# Mutations in a nanobody designed against an L7ae-like protein

The target is the 50S ribosomal protein L7ae-like protein from Eubacteriales.

Target sequence: MTDELVSLIKSSDKVVGTKQVIKAIMDGTLRCVIVSDDADGYMVDKVEKAAKSANVKVYHTASMVELGKVCGIEVAALTAGIKK

Starting nanobody, numbered sequentially along the chain: EVQLVESGGGLVQAGGSLGLSCSASGLTFSSYSMGWYRQAPGKQREFVARIYPDGSTYYADTVKGRFTISRDNAKNTVYLQMNSLKPEDTAVYYCSSRRPGPPRYWGQGTLVTVSS

Computed backbone of the complex, before any changes:
Amino acid sequence: MTDELVSLIKSSDKVVGTKQVIKAIMDGTLRCVIVSDDADGYMVDKVEKAAKSANVKVYHTASMVELGKVCGIEVAALTAGIKK
Amino acid sequence: EVQLVESGGGLVQAGGSLGLSCSASGLTFSSYSMGWYRQAPGKQREFVARIYPDGSTYYADTVKGRFTISRDNAKNTVYLQMNSLKPEDTAVYYCSSRRPGPPRYWGQGTLVTVSS
């Protein structure tokens, strides 16, 4: 995960969790989403497909544990969305 | 045990084409999305393409229109057709599966070198 993306995540309002991210994609409130490539594929695949359909930029990170830490939560994050 | 084996890498000139394949064993292949990633020397591994169980696809912006991912569920194989290759496509290419459970499964990689 690049330093630029880390800074964006830490400085922005964010949505964490695949159901919440999908809802926010459909509501049009996100500037981008982040998906963890080591996460369970079913729910993460749903986020990726929803973001593609809505033309929302998707960033990929290698580690859901790292994404959780950067988002400031005590657990792994499969996906996150950055609010506009 | 899940095993992913990439093949088809080699040296190709800029503007050329190359097809990669990845054989999967030890998983219910048709149930999982499959993907290609690449890692150039000194750089982080980056996403290239994904194909979902329903056959739909998703590509990184850097490869859209030049690369095509496909799958053959009968052969437990995922493919990456690479056209209009550029020197910046030079990397070790890895296939991956998004099956549940740690660790995430990666192949050994296949080297693609694009020369001008």

All structures and effects on binding described here are computed rather than measured.

## S56D, P100R and P103S

Here S56D, P100R and P103S are predicted to raise binding greatly over the starting design. In CDR2, Ser56 only grazes target Lys49, whereas Asp56 rests against it and forms a salt bridge with target Lys52. In CDR3, Pro100 scarcely reaches target Asp40, while Arg100 lies against target Tyr42. Position 103 has no lasting contact either way. Binder Arg99 and Gly101 also gain backbone hydrogen bonds to target Gly41 and Asp40, respectively. Better charge pairing and a better-seated loop may both contribute, and the triple mutant becomes the current lead.

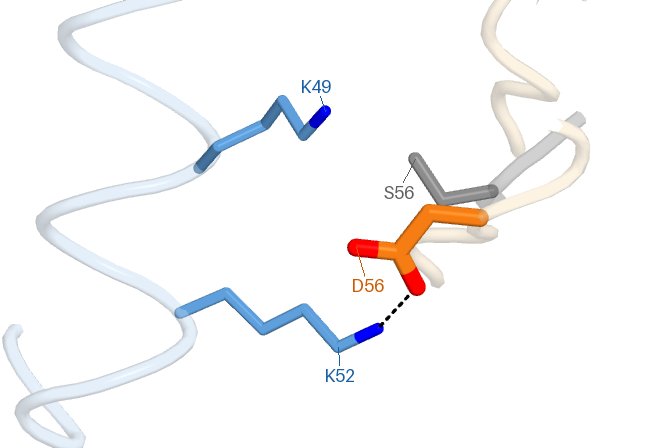
S56D beside target Lys49 and Lys52, with the old side chain gray, the new one orange and target residues blue. Throughout, dashed lines are the polar contacts of just the one model drawn; a bond that most other predictions lack is treated as absent in the text.

## R100G and R104Q

The R100G/R104Q mutant has about the same predicted affinity as the current lead. Gly100 gives up most of the contact with target Tyr42, and Gln104, also in CDR3, loses the arginine's hydrogen bonds to the backbone of target Asp38 and Ala39. These contacts may matter little, or the two effects may offset each other. The lead is unchanged.

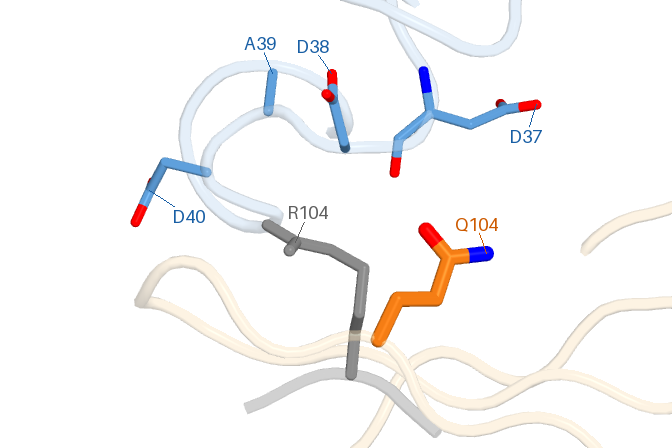
R104Q near target Asp37, Asp38, Ala39 and Asp40.

## Y58F and R104Q

The Y58F/R104Q mutant should bind more tightly than the current lead. In CDR2, Phe58 keeps the tyrosine's packing against target Lys52 and Val58 and adds target His60. Gln104 again loses the arginine's hydrogen bonds. Removing the hydroxyl may suit this partly nonpolar patch, although Y58F is not tested alone. Both mutations are carried forward.

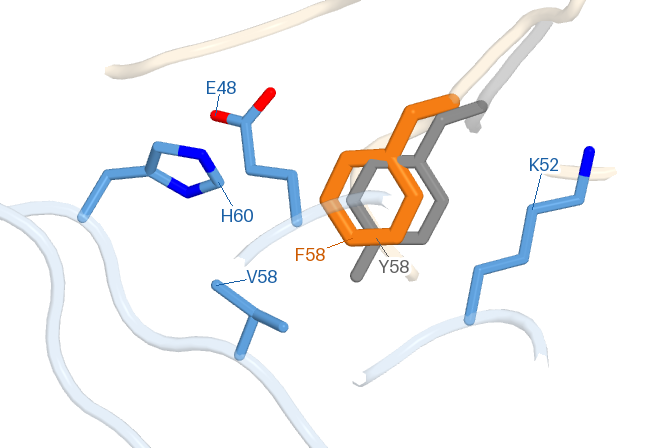
Y58F with target Glu48, Lys52, Val58 and His60.

## R50K, T57S and G101R

For this binder, R50K, T57S and G101R are predicted to hinder binding severely. In CDR2, Lys50 keeps the salt bridge to target Glu48 and adds one to target Asp45, but binder Arg98 loses its own bridge to Asp45. Ser57 preserves the backbone hydrogen bond to target Lys52, whereas Arg101 in CDR3 loses the glycine's bond to target Asp40. Rearranged charge pairs or a disturbed loop could be responsible. None of the three is kept.

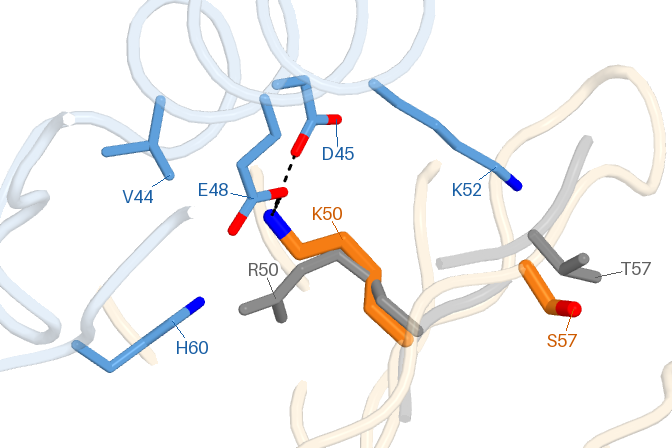
R50K and T57S with target Val44, Asp45, Glu48, Lys52 and His60.

## Y52I and F58I

Modeling suggests that Y52I and F58I greatly loosen binding relative to the current lead, and it finds no reliable placement for the mutant. In the lead, binder Tyr52 in CDR2 lies against target Asp45 and Lys49 and hydrogen-bonds to target Glu48, while binder Phe58 covers the neighboring patch. Isoleucine offers neither a flat ring nor a hydroxyl, which may explain the loss. Both aromatic residues stay.

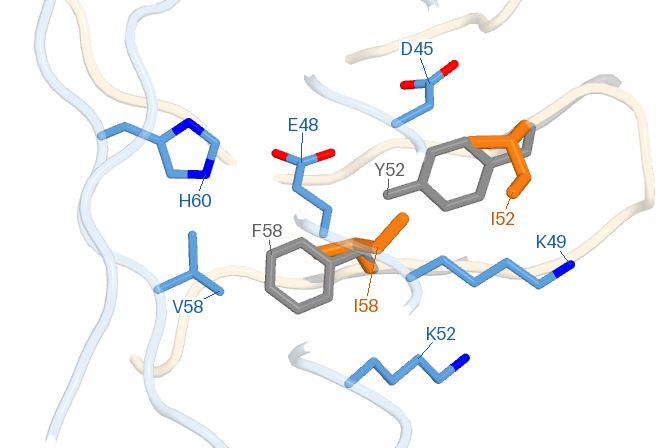
Y52I and F58I with target Asp45, Glu48, Lys49, Lys52, Val58 and His60.

## D54N

Here D54N lowers predicted binding sharply, leaving the nanobody's position uncertain. Asp54 in CDR2 forms a salt bridge with target Lys49. Asparagine is similar in size but neutral, so the charge itself is probably what matters. Asp54 is retained.

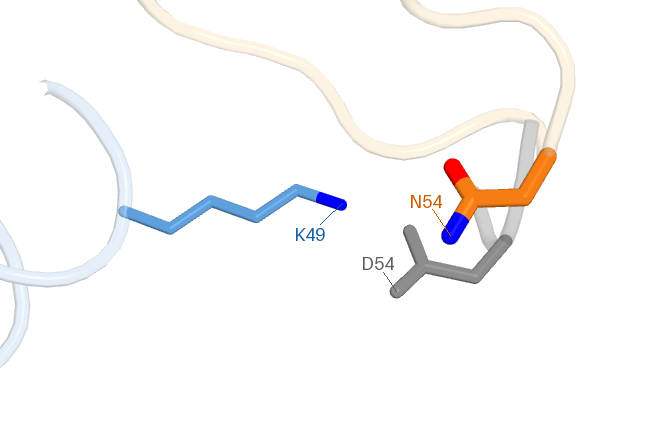
D54N beside target Lys49.

## S33G

S33G brings a large loss of predicted affinity, with no dependable model of the complex. Ser33 in CDR1 hydrogen-bonds to target Asp45. Glycine removes the hydroxyl and makes the backbone more flexible, and either change could be costly. The lead keeps its serine.

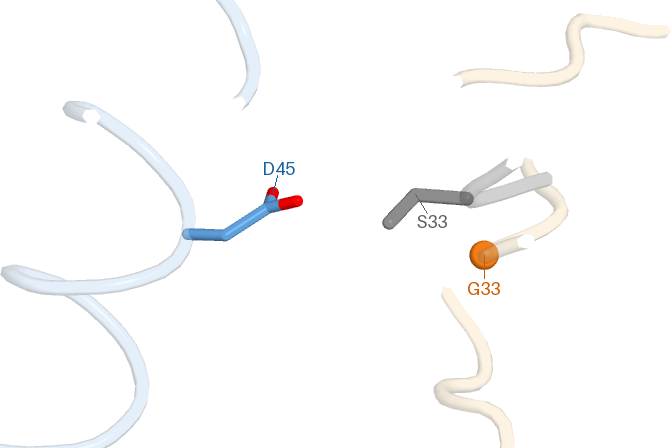
S33G beside target Asp45.

## R50K and G101T

The R50K/G101T mutant should bind far less tightly than the current lead. Lys50 again bridges target Asp45 and Glu48, but no longer packs against Glu48, and binder Phe58 loses target Lys52 and His60. Thr101 still hydrogen-bonds to target Asp40. Both R50K mutants also replace Gly101, so the cost cannot be assigned to either position. Neither mutation is adopted.

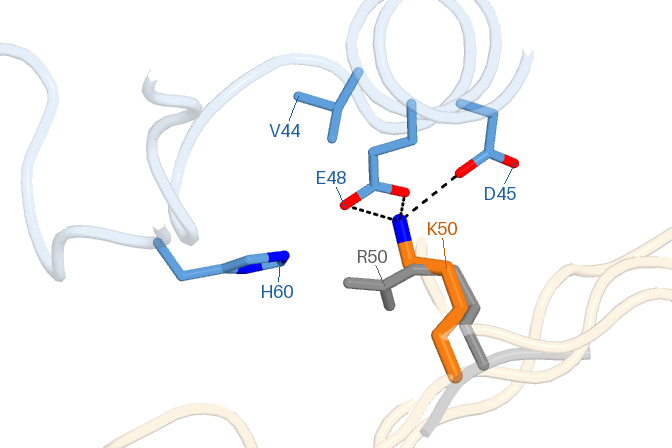
R50K with target Val44, Asp45, Glu48 and His60.

## F58R

For this binder, F58R is expected to hinder binding. Arg58 keeps contact with target Val58 and gains a salt bridge to target Glu48 and a hydrogen bond to target His60. However, it loses the ring's packing against target Lys52 and His60, and binder Arg50 no longer packs against Glu48. The new polar bonds apparently do not repay these losses, and Phe58 stays.

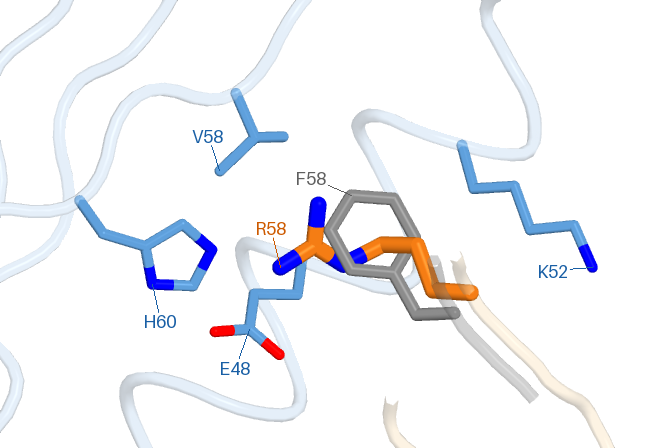
F58R with target Glu48, Lys52, Val58 and His60.

## Y52I and T57D

The modeled complex suggests that Y52I and T57D loosen binding considerably. Asp57 keeps the backbone hydrogen bond to target Lys52 and adds a salt bridge to it. Ile52 touches only target Asp45, giving up the tyrosine's contacts with target Glu48 and Lys49, and framework Tyr37 loses its hydrogen bond to target Asp37. The added bridge may be too little to compensate. The current lead stands.

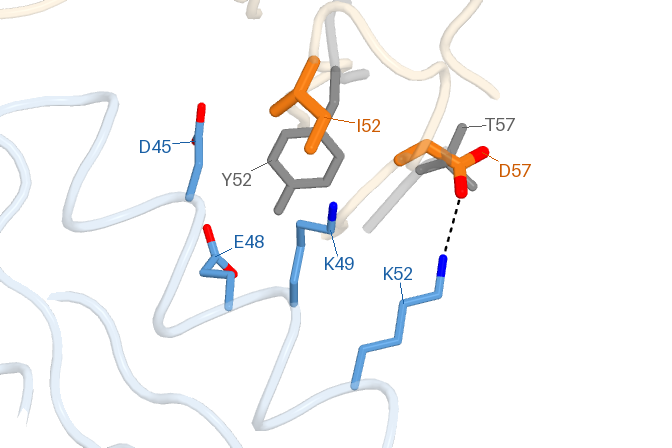
Y52I and T57D with target Asp45, Glu48, Lys49 and Lys52.

## R98P, R100P and Q104E

Here R98P, R100P and Q104E are predicted to lower binding drastically, and the mutant cannot be placed with confidence. In the lead's CDR3, Arg98 bridges target Asp45 and Glu48 and rests on target Gly41 and Val44, while Arg100 contacts target Tyr42. The prolines remove two positive charges and constrain the loop, and Glu104 adds a negative charge near target Asp37 and Asp38. Any of these could be unfavorable, and all are discarded.

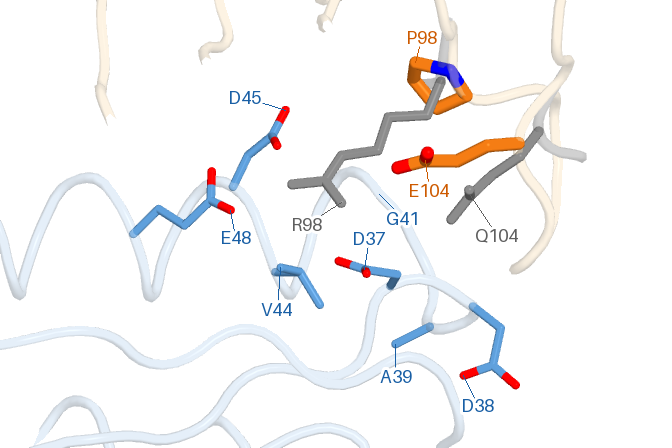
R98P and Q104E, with the mutant laid onto the earlier design's pose, near target Asp37, Asp38, Ala39, Gly41, Val44, Asp45 and Glu48.

## R98K

R98K gives a large drop in predicted affinity. Lys98 still touches target Gly41, but it hydrogen-bonds to the backbone of target Asp37 and Ala39, losing both salt bridges and the contact with target Val44. Positive charge alone appears insufficient, perhaps because arginine's longer reach and broad guanidinium group are needed to span the two carboxylates. Arg98 is retained.

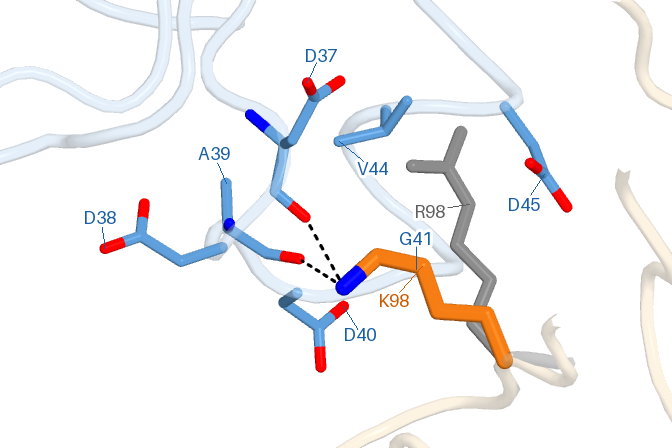
R98K with target Asp37, Asp38, Ala39, Asp40, Gly41, Val44 and Asp45.

## P53T

The P53T mutant should bind more tightly than the current lead. Neither proline nor threonine at this CDR2 position touches the target consistently, so contacts do not explain the gain. Removing the proline might ease the backbone between binder Tyr52 and Asp54. P53T joins the lead.

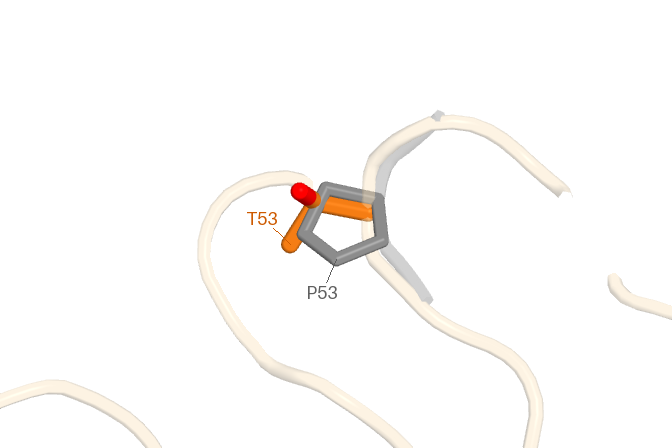
P53T, with no target residue close enough to be drawn.

## Y52I and R98N

For this binder, Y52I and R98N are predicted to hinder binding strongly. Ile52 again retains only target Asp45. Asn98 stays against target Gly41 but offers just a hydrogen bond to Asp45 in place of two salt bridges. The nanobody shifts on the target, and framework Tyr37 and Gln44 lose their hydrogen bonds to target Asp37 and Met1, respectively. Shortening two central side chains probably unsettles the interface. Neither mutation is kept.

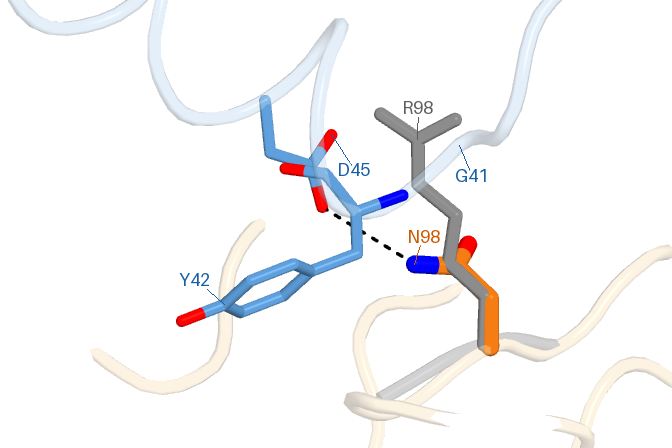
R98N near target Gly41, Tyr42 and Asp45, with the old binder laid onto the new pose.

## Q104N

The modeled complex suggests that Q104N tightens binding. In the current lead, Gln104 hydrogen-bonds to the backbone of target Asp37, whereas Asn104 bonds to that of Asp37, Asp38 and Ala39. The shorter amide seems to fit this target loop better, even though binder Arg98 loses contact with target Val44. Q104N is carried forward.

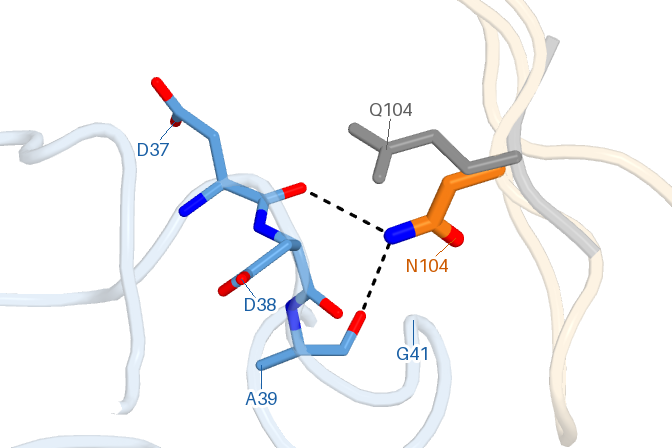
Q104N with target Asp37, Asp38, Ala39 and Gly41.

## Y52N and F58W

Here Y52N and F58W lower predicted binding. Asn52 only brushes target Glu48, losing the tyrosine's hydrogen bond and packing. Trp58 keeps target Glu48 and Val58 but exchanges target Lys52 for His60. Binder Arg50 gains a salt bridge to target Asp37, while binder Ser33 loses its bond to target Asp45. Poorer coverage of the target helix may be the cause, and the lead is unchanged.

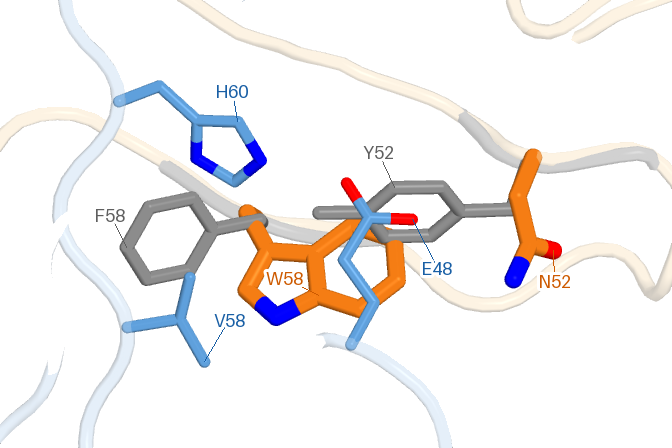
Y52N and F58W near target Glu48, Val58 and His60, with the old binder laid onto the new pose.

## The resulting design and the target's preferences

The best design carries P53T, S56D, Y58F, P100R, P103S and R104N. It is predicted to bind far better than the starting nanobody, with a confidently modeled interface.

Final sequence: EVQLVESGGGLVQAGGSLGLSCSASGLTFSSYSMGWYRQAPGKQREFVARIYTDGDTFYADTVKGRFTISRDNAKNTVYLQMNSLKPEDTAVYYCSSRRRGPSNYWGQGTLVTVSS

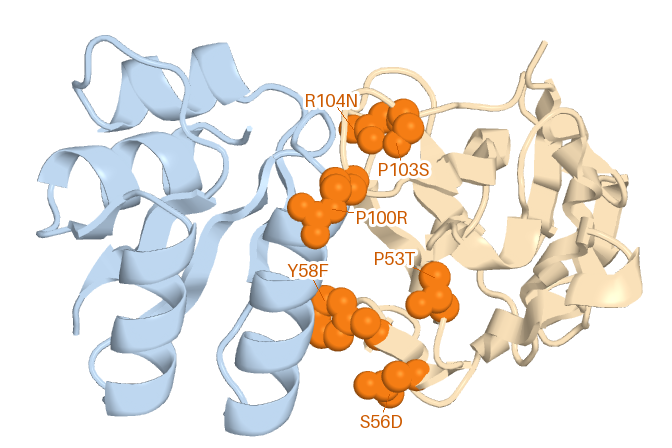
The final complex, with the target pale blue, the binder pale orange and side chains that differ from the start as orange spheres.

The predictions favor a binder that matches both charges on the target helix. Its acidic Asp45 and Glu48 are met by binder Arg98, Arg50 and the Ser33 hydroxyl, while its basic Lys49 and Lys52 are met by binder Asp54 and Asp56. Aromatic rings at binder positions 52 and 58 supply packing, with tyrosine and phenylalanine, respectively, in the best design. Along the target backbone from Asp37 to Gly41, the models favor hydrogen bonds from the CDR3 backbone and a short, neutral amide at binder position 104. Threonine is preferred to proline at binder position 53, despite making no lasting contact.

The clearest changes to avoid are removing the Ser33 hydroxyl, neutralizing Asp54, and substituting lysine for Arg98 or arginine for Phe58. Replacements of binder Tyr52, Arg50 and Gly101 also fare poorly, though only in combination with other mutations. An extra salt bridge is not reliably favored when existing packing or bonds are lost along with it.